A tryptophan sits in a loop near the end of the YjbR protein from Actinomycetes, beside helices that mix greasy and charged side chains. That surface is our target, and our binder is a nanobody.

Here is the target sequence: MAVGSEGFFSLVRRLAEVKRLDRREYSAFEVRGVKFAYHWPRTETVGLKQLLSEQLALVAERPDVFEPQYAIAGFGWVVVRLDGVEADELAELLYEAWRLSAPEQLVEQEPDWASAPPVLG

And here is the starting nanobody: EVQLVESGGGLVQPGRSLTLSCAASGSPFSTVPYGWYRQAPGKQRELVAAIGFDKTKYADSVKGRFTISRDNAKNSIYLQMNSLRPEDTALYYCARFNLLRGRPTYWGQGTQVTVSS

The two are predicted to dock like this:
């Protein structure tokens, strides 16, 4: 089932120490001062930081869902059409974007799954 | 696309050991937690062991006998099963956990372990 902007926001809220910065045409999301995601409500798209090799792979595999945006400091930002991804896939891409931006110590804290019983299959 | 392929199952006698392997493909995310689940005939699928970045969890019935480990360079997860008992007979599944969903999101096809004299 495709994800909308509300689905994106619900996933972002599960990430530690995220600050949202609102602008007229978009919102930016950062952890400890480092931007890792953007959201454009008008087009229902998100921009996510990825490793450059992962950006290229995503775009090559599904160019109707993923567009390359730009490369900065060894990262390849990808624009994702929210109507073209499942929540589980978006959650994985979003977590990676946050992980690439968060300090190692924050990533290593092993959030919710380690302190709660694993979800039943 | 994420794919999980289990191997290493088989028929063994009680008290013996087996090592299960899970090859994960289609995703290079090395910090993702993985787990082994099992399902015996007529029973619900249950967690056996899970491994995250550096933490592990085990079902009470396997503590001290089973060990989960991972090799991030090979994108592989292992379950060392020692002192096997007939009650360990089940179809064993590798699963990939998603931290933002709080649940496994991808599953392998399973590998059969049968412990019988």
């Amino acid at each position: 089932m495709a994800v909308g902007s509300e689905g994106f926001f619900s996933l972002v809220r599960r990430l530690a120490e995220v600050k949202r910065l609102d602008r007229r045409e978009y919102s930016a999301f950062e952890v400890r001062g480092v931007k890792f995601a953007y959201h454009w409500p008008r087009t229902e798209t998100v921009g996510l930081k990825q490793l450059l090799s992962e950006q290229l792979a995503l775009v090559a595999e599904r160019p109707d869902v993923f567009e390359p945006q730009y490369a900065i400091a060894g990262f390849g930002w990808v624009v994702v059409r929210l109507d073209g991804v499942e929540a589980d896939e978006l959650a994985e891409l979003l977590y990676e974007a946050w992980r690439l931006s968060a300090p190692e110590q924050l990533v290593e804290q092993e959030p919710d799954w380690a302190s709660a019983p694993p979800v039943l299959g | 696309e994420v794919q999980l392929v289990e191997s290493g199952g088989g028929l063994v006698q009680p008290g013996r050991s087996l090592t299960l392997s899970c090859a994960a493909s289609g995703s290079p995310f090395s910090t993702v937690p993985y787990g082994w689940y099992r399902q015996a005939p007529g029973k619900q699928r249950e967690l056996v062991a899970a491994i995250g970045f550096d933490k592990t969890k085990y079902a009470d019935s396997v503590k001290g006998r089973f060990t989960i480990s991972r090799d991030n360079a090979k994108n592989s997860i292992y379950l060392q099963m020692n002192s096997l008992r007939p009650e360990d007979t089940a179809l064993y599944y590798c699963a990939r956990f998603n931290l933002l969903r709080g649940r496994p999101t991808y599953w392998g096809q399973g590998t059969q372990v049968t412990v019988s004299s």

The structures are computed, and every change in binding reflects how a structure prediction model rates that variant's interface, with nothing measured. Residues are numbered sequentially along each chain, without an antibody numbering scheme. Each trial edits the working design, meaning the best so far.

We begin in the binder's CDR2 with K55N, at a lysine that only brushes the target's Q109, E110 and W113. The variant underperforms in silico and cannot be placed on the target with confidence. Such light contacts do not explain the loss.

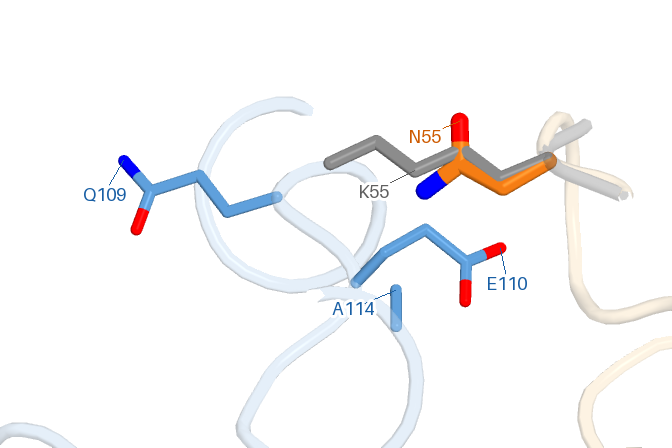
K55N is overlaid on the earlier pose, with the old side chain gray, the new one orange, and target residues Q109, E110 and A114 blue. Each close-up shows one of several predicted models, with close polar atoms joined by dashes; a bond that most other predictions lack is treated as absent in the text.

Next come two edits in CDR3, L99Y and L100F. The binder's L99 rests against the target's Y95 and W113, while L100 nestles among target residues L11, R14, L15, A91, L94 and Y95, with a backbone hydrogen bond to R14. Predicted binding is weaker, and no reliable pose emerges. The rings may be too bulky, though we cannot blame either one alone.

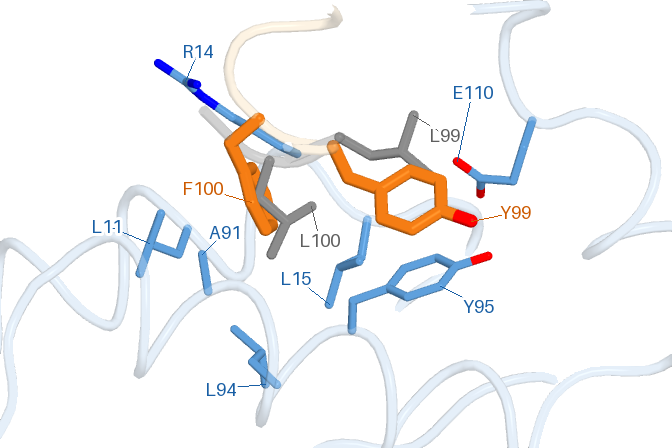
L99Y and L100F appear with target residues including L11, R14, L94 and Y95.

R103L replaces a CDR3 arginine that forms a salt bridge with the target's D88. This is a poorer predicted binder, with an uncertain placement. Leucine cannot pair with an acid, which probably costs this design a useful attraction.

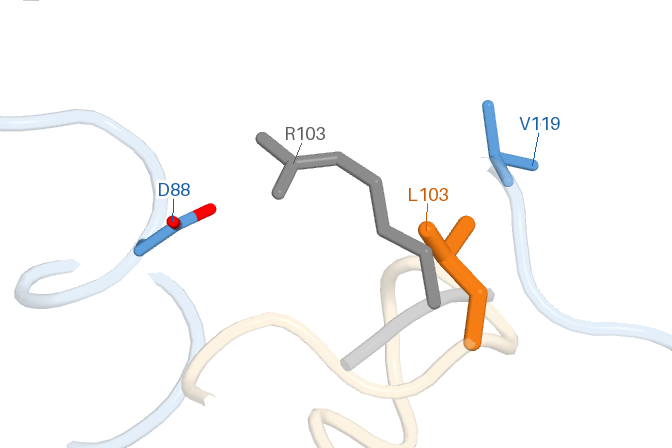
R103L is shown with the target's D88 and V119.

Now take L99E, which changes only the leucine lying against the target's Y95 and W113. It underperforms in silico. We have no dependable view of its contacts, but a carboxylate would likely pay a price for giving up water beside those aromatic rings.

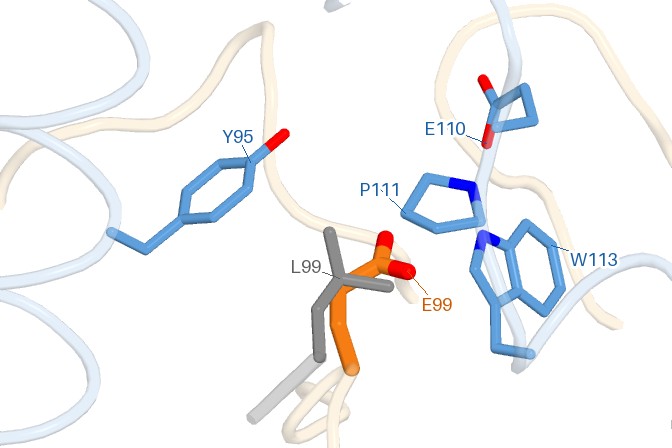
L99E is overlaid on the earlier pose near the target's Y95, E110 and W113.

Another trial pairs N98K with L100V. The binder's N98 grazes the target's D88, A91 and E92, and L100 occupies that largely greasy pocket. Modelled binding weakens, leaving the pose unresolved. Valine may be too short, or lysine may fit badly, and the pair cannot tell us which.

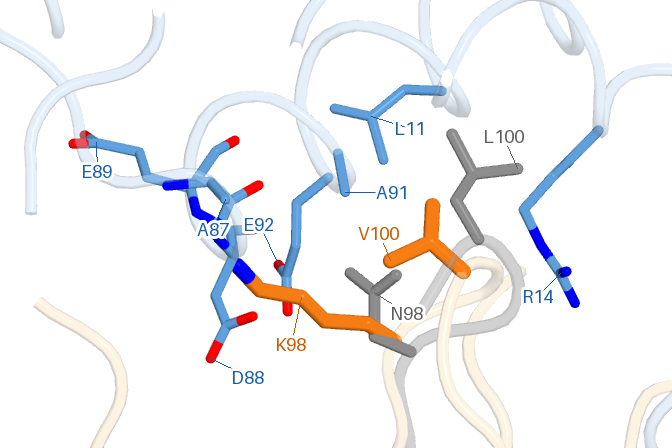
N98K and L100V are set on the earlier pose near the target's L11, R14, D88 and E92.

Back in CDR2, F53L changes a residue that lies against the target's E108 and E110, with a backbone hydrogen bond to the latter. The result is a poorer predicted binder that lacks a trustworthy pose. Perhaps the broad ring covers these glutamates better than leucine can.

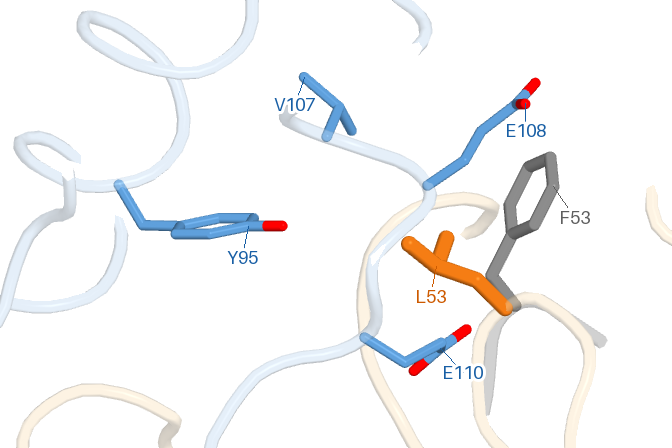
F53L is laid onto the earlier pose beside the target's Y95, E108 and E110.

What about L100D with Y106N? The binder's leucine sits in its pocket, and its tyrosine leans on the target's E92. Together the edits underperform in silico, with no clear placement. Burying an acid among leucines is a plausible cause, although losing the ring could also matter.

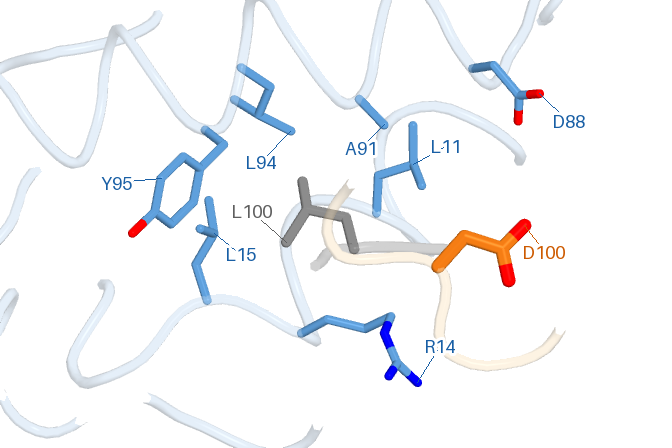
L100D is overlaid on the earlier pose among the target's L11, R14, L15 and L94.

In CDR1, P33A replaces a proline that presses against the target's W113. Predicted binding is weaker, and the new contacts are uncertain. Proline rings sit well on aromatic faces and also stiffen the backbone, so alanine may give up both advantages.

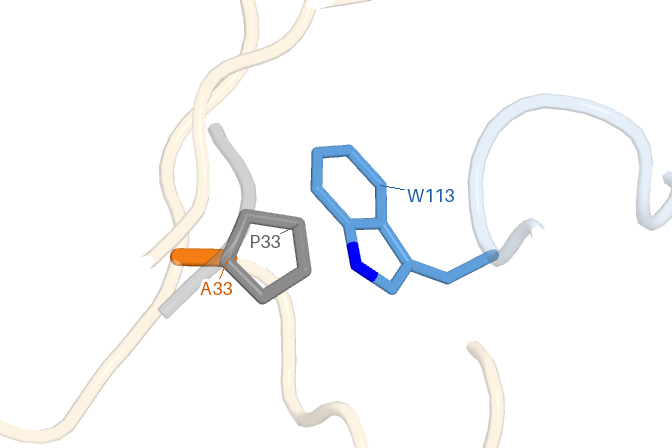
P33A is shown beside the target's W113.

R96I and T105N edit the two sides of CDR3. The binder's R96 makes a salt bridge with the target's E92, and T105 touches the target's D88. We get a poorer predicted binder with no settled pose. Losing the charge pair is a reasonable suspect, but neither edit is tested alone.

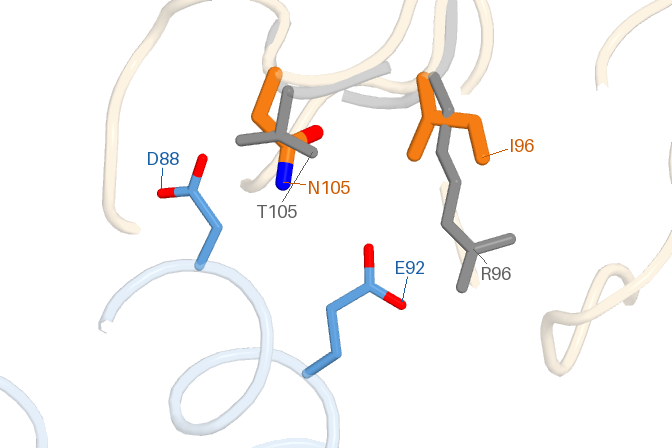
R96I and T105N are set on the earlier pose with the target's D88 and E92.

I51T changes a CDR2 isoleucine that hardly reaches the target's W113. The variant underperforms in silico, and its position on the target is unclear. The contacts offer no real explanation.

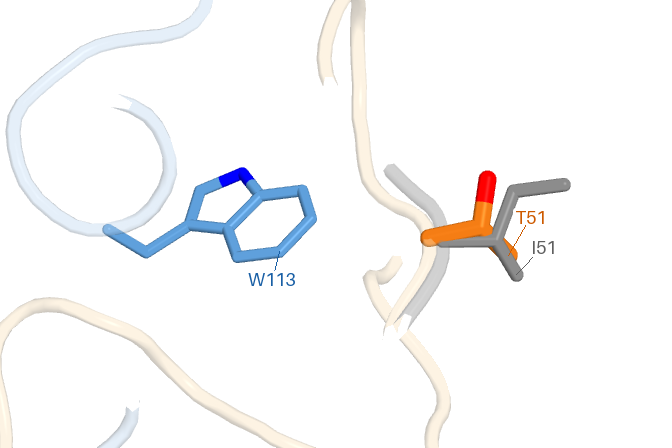
I51T is laid onto the earlier pose near the target's W113.

With L100W, we edit only the binder leucine that sits among the target's L11, L15, L94 and their neighbours. Computed binding is weaker, without a convincing pose. Tryptophan is hydrophobic too, so size or shape is the likely trouble. Our working design is still the starting nanobody.

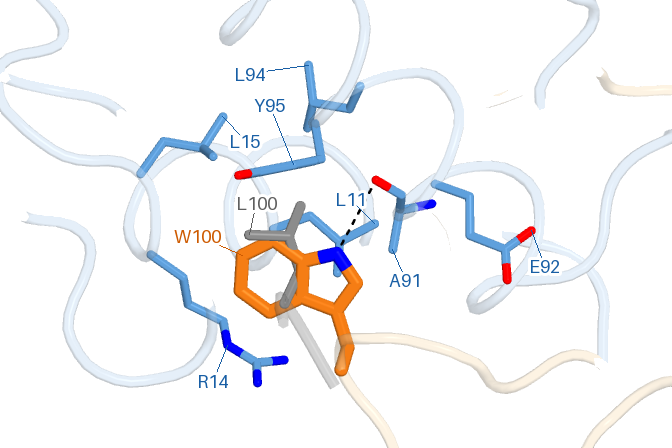
L100W appears among target residues including L11, R14, L15 and Y95.

G52Y puts a tyrosine in CDR2, where glycine only skims the target's E110 and W113. This variant outperforms the working design in silico by a wide margin, and we carry it forward. Y52 now lies against W113, and the pose shifts. The binder's K55 and K57 also settle against that tryptophan, and its F97 reaches the target's A114.

Some contacts go: binder T31 leaves target R99, binder F53 leaves target E108, and binder R103 loses its salt bridge to D88. Enclosing the large tryptophan ring more fully seems to outweigh those losses.

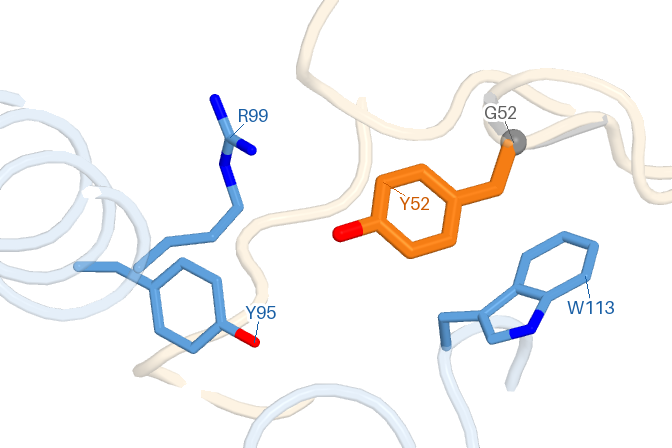
G52Y is shown with the target's Y95, R99 and W113, the old binder laid onto the new pose.

On this background comes N98I, at an asparagine that now hydrogen bonds to the backbone of the target's D88. Predicted binding is far weaker, and no reliable pose remains. Isoleucine's side chain cannot make that bond, which suggests that a small polar residue helps position CDR3 here.

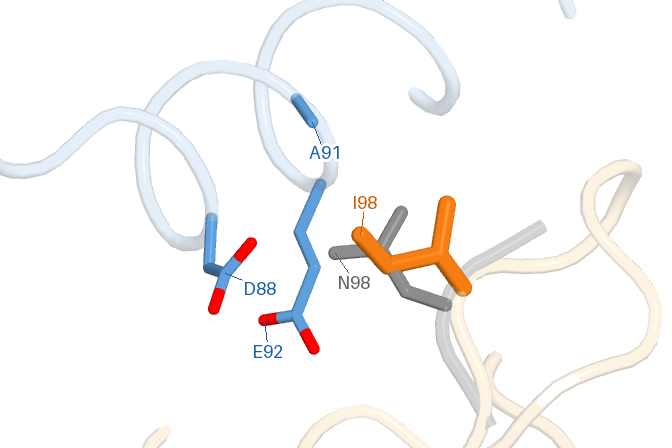
N98I is overlaid on the earlier pose beside the target's D88, A91 and E92.

P28L and F97Y arrive together. In CDR1, P28 makes glancing contact with the target's E54 and E92, while in CDR3, F97 rests on the target's W113 and A114. The pair gives a better predicted binder, and both edits join the working design. L28 fits against the target's E54, E92, L93 and E96, with a backbone hydrogen bond to E54. Y97 keeps the ring's contacts and adds a hydrogen bond to the backbone of the target's D112. The wider packing, the added hydroxyl or both could account for the gain.

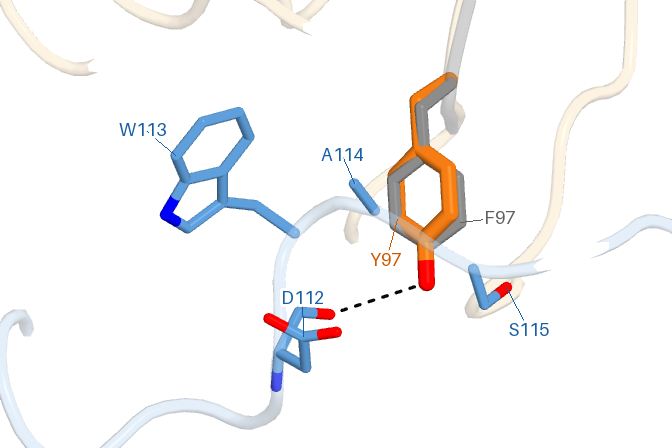
F97Y appears with the target's D112, W113, A114 and S115.

Y97R then replaces that tyrosine, with its bond to the target's D112 and its packing against W113 and A114. It underperforms in silico, so tyrosine stays. Arginine keeps the backbone bond, adds a salt bridge to D112 and touches the target's S115, but gives up W113 and A114. Elsewhere, binder Y37 loses its contacts with target S115 and P117, and binder L100 loses target Y95. The new charge pair apparently cannot repay all that.

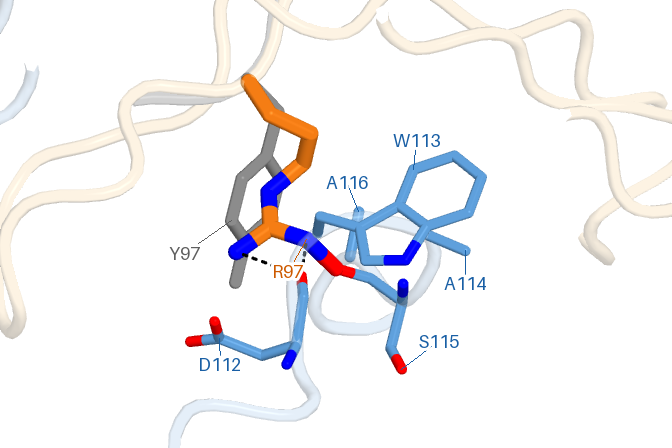
Y97R is shown along the target loop from D112 to A116.

We return to L100W in the current working design, where leucine still contacts the target's L11, R14, L15, A91, L94 and Y95. This is a far poorer predicted binder, and it cannot be confidently placed. The pocket seems too tight for tryptophan even with added contacts elsewhere.

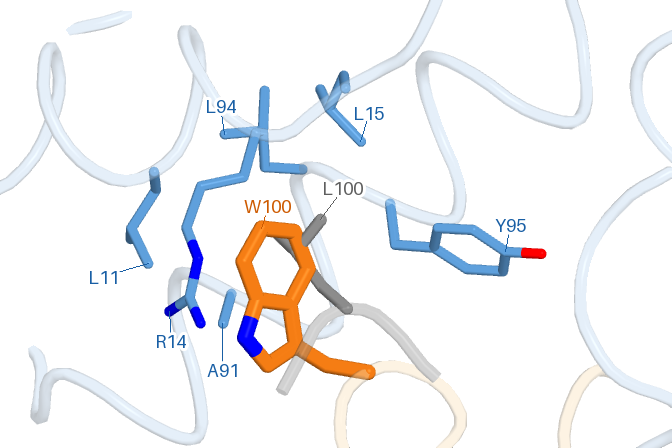
L100W is drawn with the target's L11, R14, L15, A91, L94 and Y95.

Next door, R101Q changes a binder arginine that forms a salt bridge with the target's D88 and touches its A91. Predicted binding is stronger, and we keep the edit. Glutamine retains the A91 contact and hydrogen bonds to both R14 and D88 on the target, while the binder's R103 regains its salt bridge to D88. A neutral amide can both donate and accept hydrogen bonds, which probably suits a spot between opposite charges.

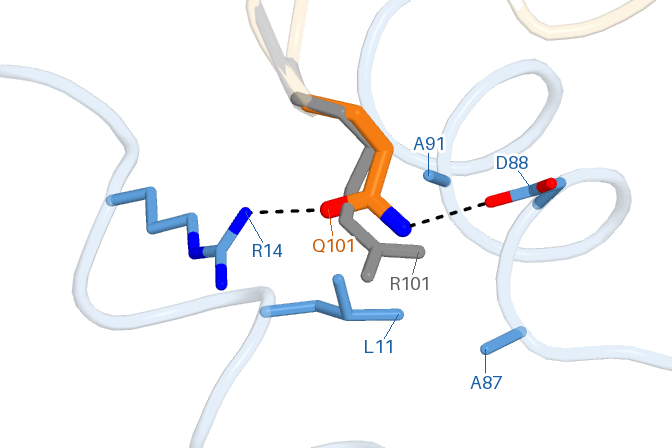
R101Q appears with target residues including R14, D88 and A91.

That gives us the best design of the series, carrying P28L, G52Y, F97Y and R101Q. It far outperforms the start in silico, and its interface is predicted with confidence.

Its sequence is: EVQLVESGGGLVQPGRSLTLSCAASGSLFSTVPYGWYRQAPGKQRELVAAIYFDKTKYADSVKGRFTISRDNAKNSIYLQMNSLRPEDTALYYCARYNLLQGRPTYWGQGTQVTVSS

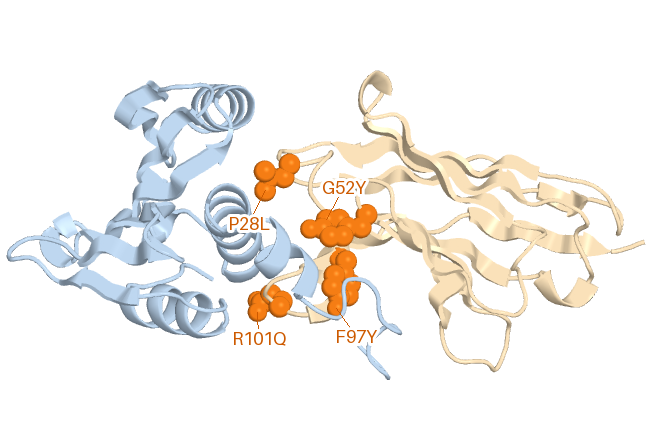
The final complex shows the target in pale blue and the binder in pale orange, with side chains that differ from the start as orange spheres.

So what does this target want from a binder? The predictions favor surrounding its W113, with tyrosine at binder position 52 as the clearest single contribution. Around it they favor proline at 33, an aromatic ring at 97 and leucine at 99, with lysines 55 and 57 alongside. For the target's pocket around L11, L15 and L94, they favor leucine at binder position 100.

Along the target's D88 and E92, the preferred binder side chains are polar: asparagine at 98 for a bond to the backbone, glutamine at 101 to link the target's R14 and D88, and arginines at 96 and 103 for salt bridges. Leucine at binder position 28 extends the interface toward the target's E54 and L93, though its benefit is seen only together with Y97.

The predictions argue against tryptophan at binder position 100, an acid at 99, isoleucine at 98, and trading away the rings at 53 or 97. They also caution against choosing a residue for a salt bridge alone. On this surface, they favor close packing around the tryptophan and in the pocket, with polar groups matched to all their neighbours.